Side-chain swaps in a minibinder against a NIPSNAP domain-containing protein

The binder covers a surface of its target, a NIPSNAP domain-containing protein, made mostly of beta strands, with a loop and parts of helices alongside. It is an 81-residue minibinder that meets this surface with a strand, two helices and several loops.

Target sequence: MSAPVSTRAVEFRSYRLRPGTREDFHQLITATVMPMLRGWPMDVVRHGPSPHDRTSYLLIRAYADLDARQREQDAFYGSDQWREGPRQAVLDLIEEYLSVVIEMDTAVVDALRQE

Starting binder: GAPPRVIVVEMIGHSEADRQAFLALLQEALERLVAAPDPRAVSVDEIAREIDRRMRARGVRDQSLGFLKIVVGLVRADAEQ

This is the structural model for those sequences.
């Protein structure tokens, strides 16, 4: 067993959604997409509607490093399960998105986690 | 420890120049926050609003203010330790 990695590549992603669709998006993400992401697995640290406006939705994921991020994203988003499942329904609701990846200590990531 | 390092910015539908501007602004803000003598005295809202204002001046339509408050706020909470 290798020693735990001291840092993670943490992706903070904010989707800007079509006005009036955020609750539908939240239901779709929670009921369908989140089980797929976590079952893949991806480490979804936190997700949900932004408390600061009415159209933004947050997704925070952690990866061992940038290479792991690339590999996990390519595998999941290239999968038939995603492409033939919820992909189109999800994309139809998104106007834009912004992602920032920040290298953070593992302890900080653990403090961010949802219960 | 060292300040958190911003290593990727993805701004789909925006120019490379706008992406680089956002990355630079965010990194500078995080560095100042961690270096502050009293992180609790630093206004997350003021930092987030300044970044948002500078990006809007570039014509970037944005809902990033809430996102920025979350990111900057988390780094401030960590710096308080």
């Amino acid at each position: 067993m290798s020693a735990p990695v001291s840092t993670r590549a943490v992706e903070f992603r904010s989707y800007r959604l079509r006005p009036g669709t955020r609750e539908d998006f939240h239901q779709l993400i929670t009921a369908t997409v989140m089980p797929m992401l976590r079952g893949w697995p991806m480490d979804v640290v936190r997700h949900g509607p932004s408390p600061h406006d009415r159209t933004s939705y947050l997704l925070i994921r952690a990866y061992a490093d940038l290479d792991a991020r690339q590999r996990e994203q390519d595998a999941f988003y290239g999968s038939d399960q995603w492409r033939e499942g919820p992909r189109q329904a999800v994309l139809d609701l998104i106007e834009e998105y912004l992602s920032v990846v920040i290298e953070m200590d593992t302890a900080v990531v653990d403090a961010l986690r949802q219960e | 420890g060292a300040p958190p390092r911003v290593i990727v910015v993805e701004m789909i539908g925006h120019s490379e120049a706008d992406r680089q501007a956002f990355l630079a602004l965010l990194q500078e803000a995080l560095e100042r926050l961690v270096a502050a003598p009293d992180p609790r005295a630093v206004s997350v809202d003021e930092i987030a609003r300044e970044i948002d204002r500078r990006m809007r001046a570039r014509g970037v339509r944005d809902q990033s203010l809430g996102f920025l408050k979350i990111v900057v706020g988390l780094v401030r909470a960590d710096a308080e330790q």

Every structure here, and every gain, loss or tie in binding, is computed rather than measured. Each design is compared with the reference, the best binder so far, and its swaps carry forward only if it does better. Swaps always name binder positions.

1. What's the predicted verdict on F67M, V71L and D78A? Result: Neutral; modelled binding is unchanged. In the binder's third helix, Met67 keeps target Ser14 and Leu98 but gives up Phe12 and Val100, both of which binder Leu71 touches. Ala78 only grazes target Val108. The larger residue at 71 may compensate for the missing ring.

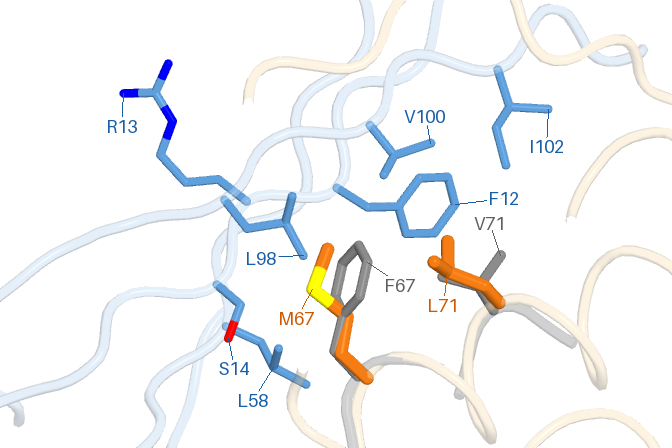
F67M and V71L near target Phe12, Leu98 and Val100, with old side chains gray, new ones orange and target residues blue. Throughout, dashed lines are the polar contacts of just the one model drawn; the description keeps to bonds found in a majority of the models.

2. If the reference acquires I7K, G66V and F67W, which way is binding expected to move? Result: Downward, most likely. Lys7 adds contact with target Glu103, but Trp67 loses target Phe12 and Val66 finds no lasting partner. Added bulk in the helix may fit poorly, though this design cannot single out one swap.

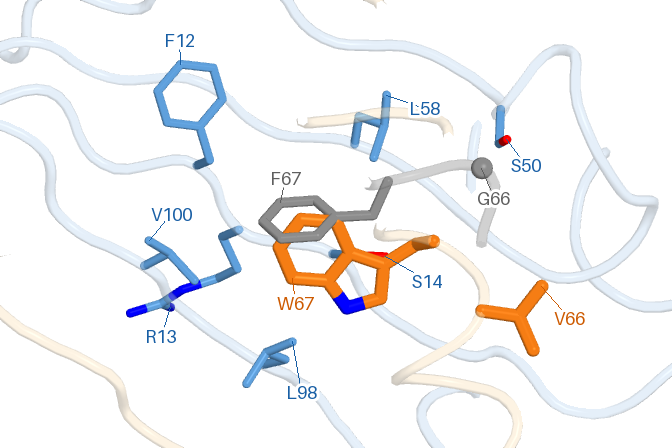
F67W and G66V near target Phe12, Ser14, Ser50 and Leu98.

3. True or false: with L30R, Q63M and S64E, predicted binding falls below the reference's? Result: True, it is predicted to bind less well. Arg30 loses a faint contact with target Ile102, Met63 moves from target Arg16 to Leu98, and Glu64 hydrogen-bonds to target Ser50. Binder Glu10 also loses some contact with target Ser99. New charges where the binder brushed nonpolar residues could be costly.

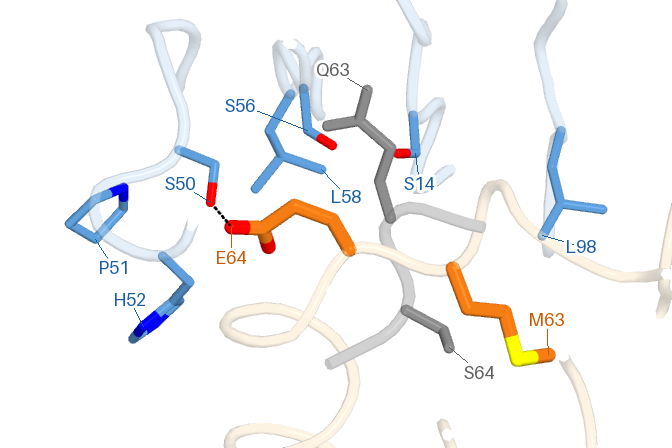
S64E and Q63M near target Ser50, Ser56 and Leu98, with the old binder laid onto the new pose.

4. Would you keep I7W or drop it? Result: Either way; predicted binding doesn't shift. On the binder's strand, Trp7 retains target Leu66 and Val101 and reaches Ala9 and Glu103, while binder Val8 loses target Leu66. The bigger ring brings no net benefit.

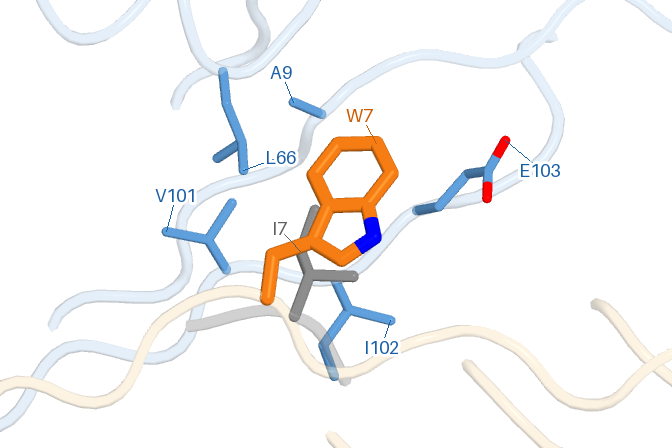
I7W near target Ala9, Leu66, Val101 and Glu103.

5. What does I7T do to the modelled strength of the complex? Result: Nothing notable. Thr7 still touches target Leu66, and trades packing against target Val101 for an extra hydrogen bond to its backbone. The strands stay paired through their main chains, which may explain the tolerance.

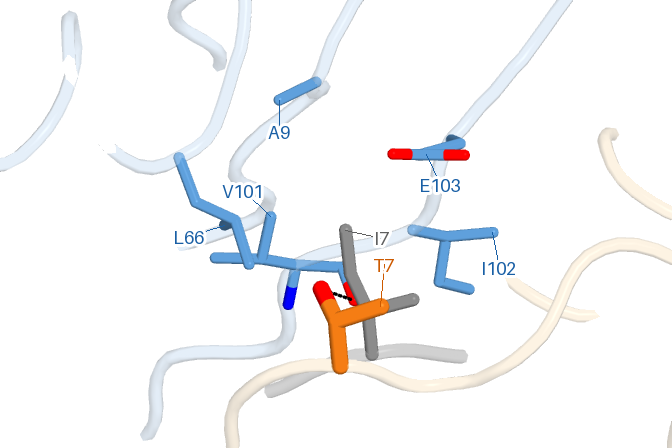
I7T near target Leu66 and Val101.

6. What is the predicted binding consequence of E10D? Result: None. The shorter acid, also on the strand, loses the salt bridge to target Arg13 but keeps the one to Arg69, plus the backbone bond to Ser99. Those remaining links appear sufficient.

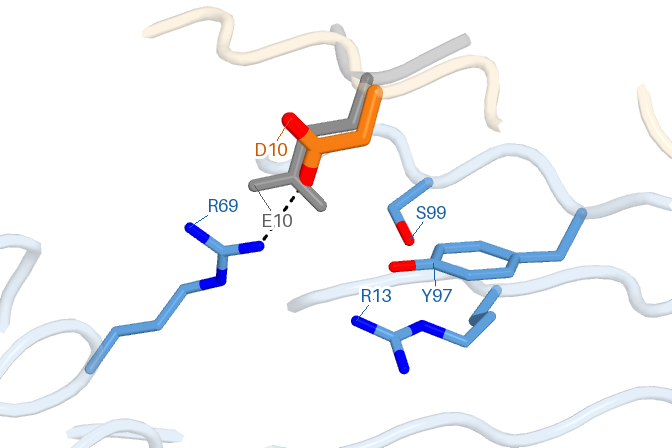
E10D near target Arg13, Arg69 and Ser99.

7. What's the verdict on I7K alone? Result: Neutral, with predicted binding unchanged. Lys7 keeps isoleucine's contacts with target Leu66 and Val101, probably using its hydrocarbon stem. This points to the helix swaps as the likelier trouble in design 2.

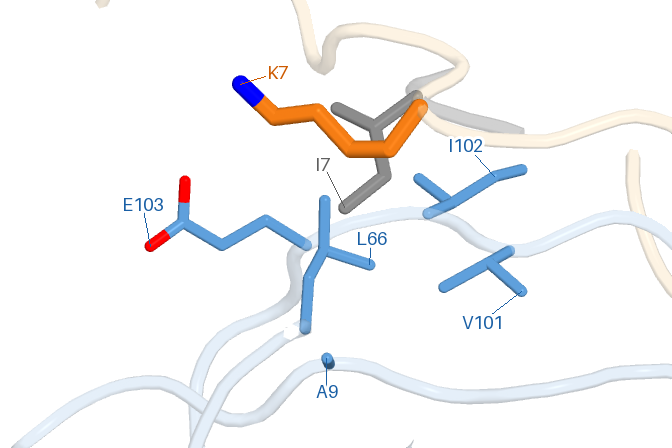
I7K near target Leu66, Val101 and Glu103.

8. Suppose the reference acquires P4V: where does computed binding move? Result: Probably nowhere; it stays flat. In this loop, proline and valine alike only skim target Ile102 and Glu103, so little seems to be at stake.

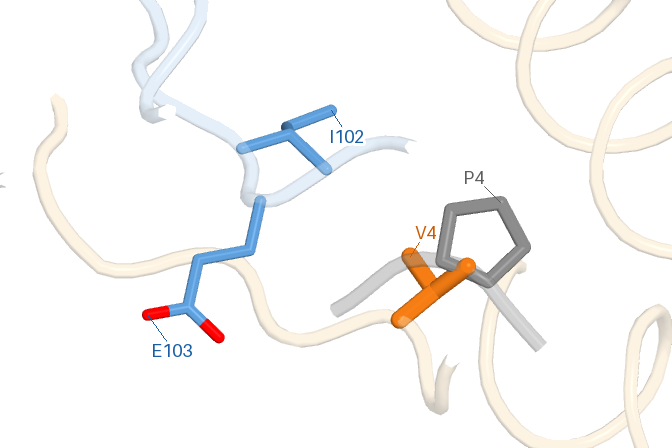
P4V near target Ile102 and Glu103.

9. True or false: with F67E, the binder is expected to hold the target less well? Result: True, predicted binding weakens. Phe67 lies against target Phe12, Ser14, Leu98 and Val100. Glu67 hydrogen-bonds to target Ser14 and touches Leu58, but abandons the other three. One hydrogen bond probably cannot repay the cost of putting a charge in this oily patch.

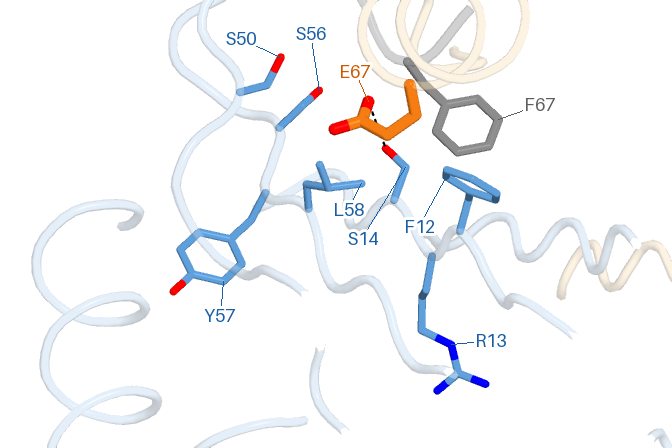
F67E near target Phe12, Ser14 and Leu58.

10. Would you keep F67H or drop it? Result: Either way; computed binding holds steady. His67 also hydrogen-bonds to target Ser14 and loses Phe12 and Val100, but stays against Leu98. The contrast with glutamate suggests that this site accepts a polar, largely neutral ring more readily than a negative charge.

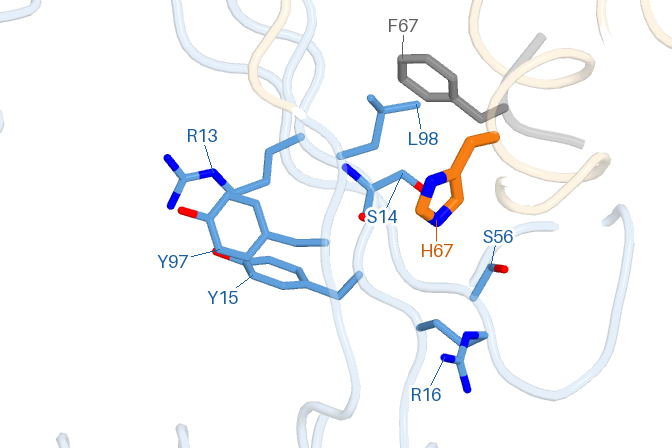
F67H near target Ser14 and Leu98.

11. What do R5G, E10K and I12V do to the complex's predicted strength? Result: They weaken it. Gly5 loses the salt bridge and backbone bond to target Glu103. Lys10 forfeits the bridges to target Arg13 and Arg69 and meets Tyr97, which binder Val12 contacts as isoleucine did. Lost charge pairing is a plausible cause, but no swap is isolated.

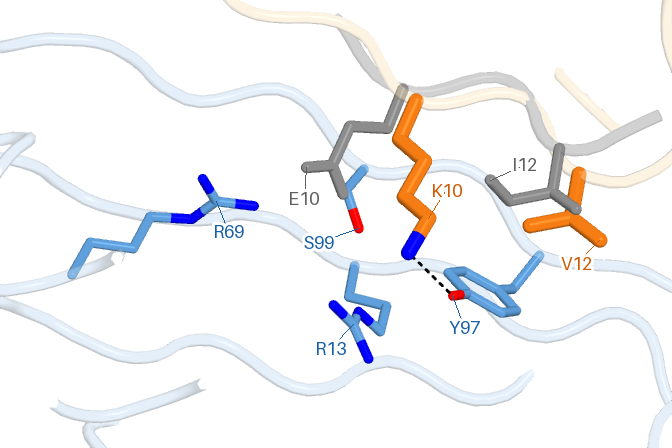
E10K and I12V near target Arg13, Arg69 and Tyr97.

12. What verdict describes the effect of V6R on modelled binding? Result: Improvement. Just before the strand, Val6 rests on target Ile102, whereas Arg6 lies against target Leu66 and Glu103 and forms backbone hydrogen bonds with the latter. Binder Arg5 gains a salt bridge to target Asp105, while Ile7 releases target Leu66 and Val101. The segment seems to settle into a better arrangement, and this design becomes the reference.

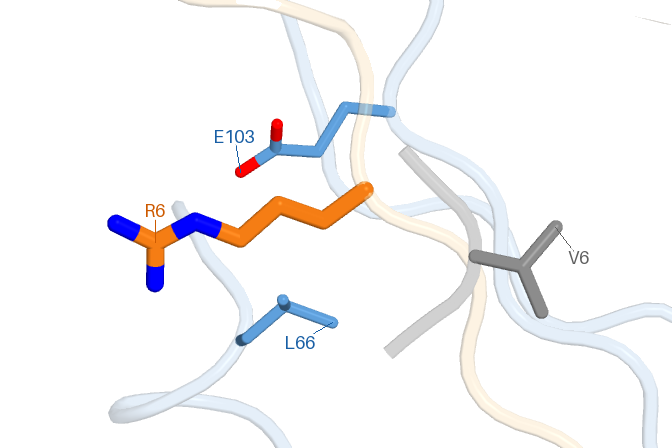
V6R near target Leu66 and Glu103, with the old binder laid onto the new pose.

13. What's the verdict on V75L? Result: Unfavourable, with weaker predicted binding. In the third helix, Val75 scarcely reaches target Ile102 and Met104, while Leu75 sits against Ile102. The contacts alone don't explain the decline.

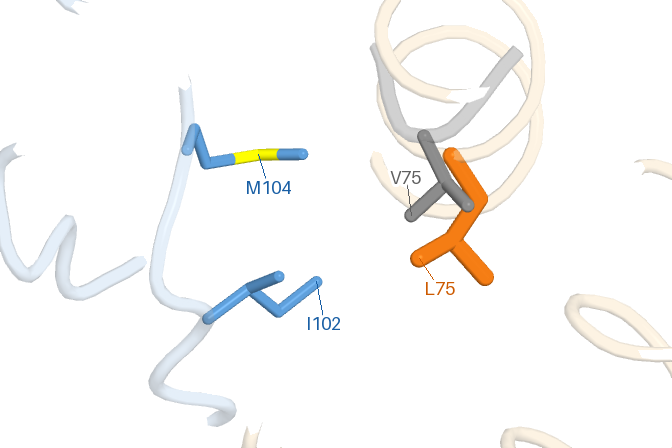
V75L near target Ile102 and Met104.

14. If the reference takes on L74A, which way does predicted binding go? Result: Upward, most likely, and by a large margin. Ala74 keeps target Phe12 and Met104 but no longer reaches Leu112. Along the same helix, binder Phe67 gains target Arg13 and binder Ala77 gains target Val108. A smaller side chain may let the whole helix seat better. L74A joins V6R in the reference.

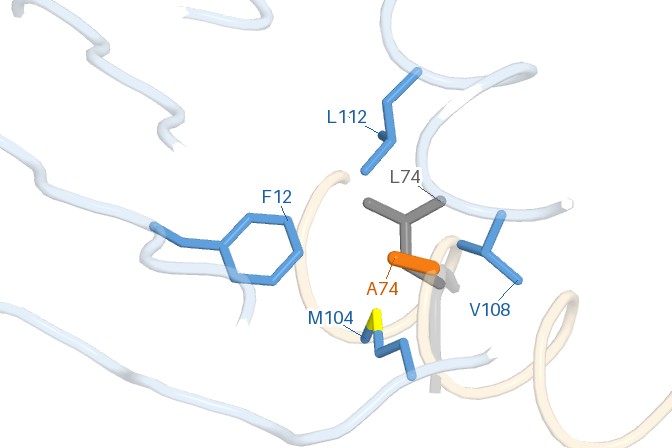
L74A near target Phe12, Met104, Val108 and Leu112.

15. True or false: D62V leaves modelled binding below the reference's? Result: False; it is predicted to bind just as well. The swap removes a loop acid close to target Glu96 and adds packing against target Leu98. Both changes look helpful, yet they bring no clear gain.

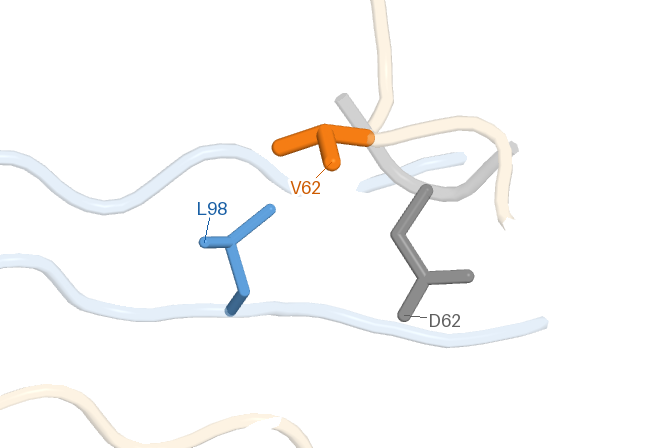
D62V near target Leu98, with the old binder laid onto the new pose.

16. Would you keep or drop a design with I7R, V8M and F67Y? Result: Drop it; predicted binding suffers. Arg7 still touches target Ile102, and Met8 adds packing against target Val101. Tyr67 hydrogen-bonds to the backbones of target Phe12 and Val100 but loses Arg13. Burying its hydroxyl may be costly, though the strand swaps could equally be responsible.

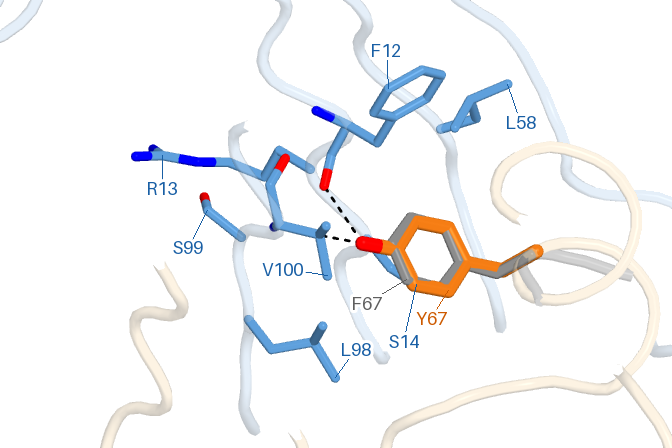
F67Y near target Phe12, Arg13, Leu98 and Val100.

17. What do I12P, D62V and G66D do to the computed strength of the complex? Result: They strengthen it. Pro12 stays against target Tyr97. Val62 meets target Glu96, Tyr97 and Leu98, and its backbone bonds to target Ser14. Where glycine made little contact, Asp66 hydrogen-bonds to target Ser50 and His52 and touches Pro51. D62V alone is neutral, so the gain presumably needs at least one of its companions. All three enter the reference.

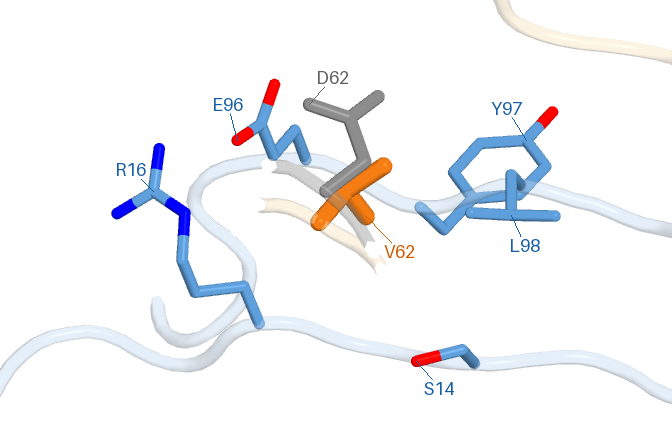
D62V near target Ser14, Glu96, Tyr97 and Leu98.

18. What effect does D66H have on predicted binding? Result: None. His66 keeps a hydrogen bond to target Ser50 and contact with Pro51, but loses target His52. Neither the negative charge nor the bonds to His52 seem essential, and the reference retains Asp66.

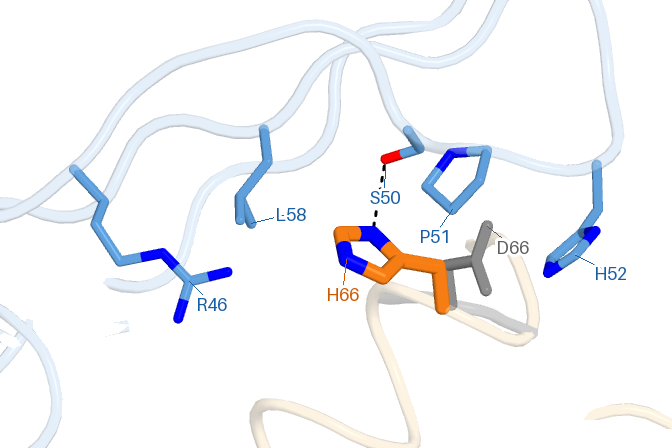
D66H near target Ser50, Pro51 and His52.

The best overall is design 17, carrying V6R, I12P, D62V, G66D and L74A. It is predicted to bind far better than the start, and its interface is modelled with confidence.

Final binder: GAPPRRIVVEMPGHSEADRQAFLALLQEALERLVAAPDPRAVSVDEIAREIDRRMRARGVRVQSLDFLKIVVGAVRADAEQ

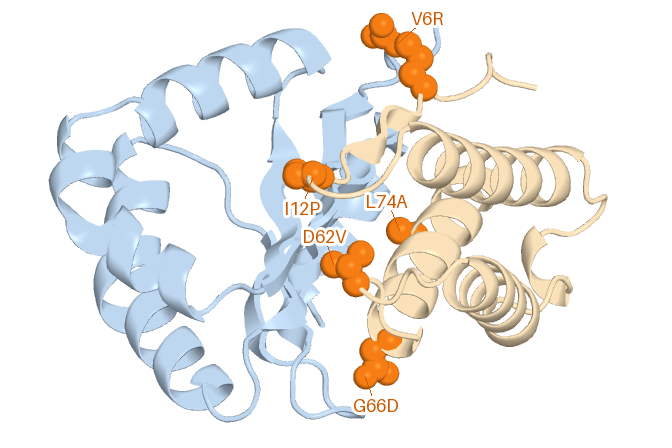
The final complex, with the target pale blue, the binder pale orange and side chains that differ from the start as orange spheres.

The predictions favor a binder that pairs a strand with the target's strand and seats a helix beside it. The backbones of binder Arg6, Val8 and Glu10 bond to target Glu103, Val101 and Ser99. Arginine is preferred to valine at 6, either acid at 10 can meet target Arg69, and position 7 tolerates varied side chains in the starting arrangement.

On the helix, the models favor an uncharged residue such as phenylalanine at 67, over target Phe12, Leu98 and Val100. Alanine in place of leucine at 74 gives the largest predicted step. Aspartate or histidine at 66 can reach target Ser50, in company with binder Pro12 and Val62 against target Tyr97. The predictions advise against glutamate at 67 and leucine at 74 or 75. Less certainly, because the evidence comes from combined swaps, they also disfavor tryptophan or tyrosine at 67 and removing the charge pairs at 5 and 10.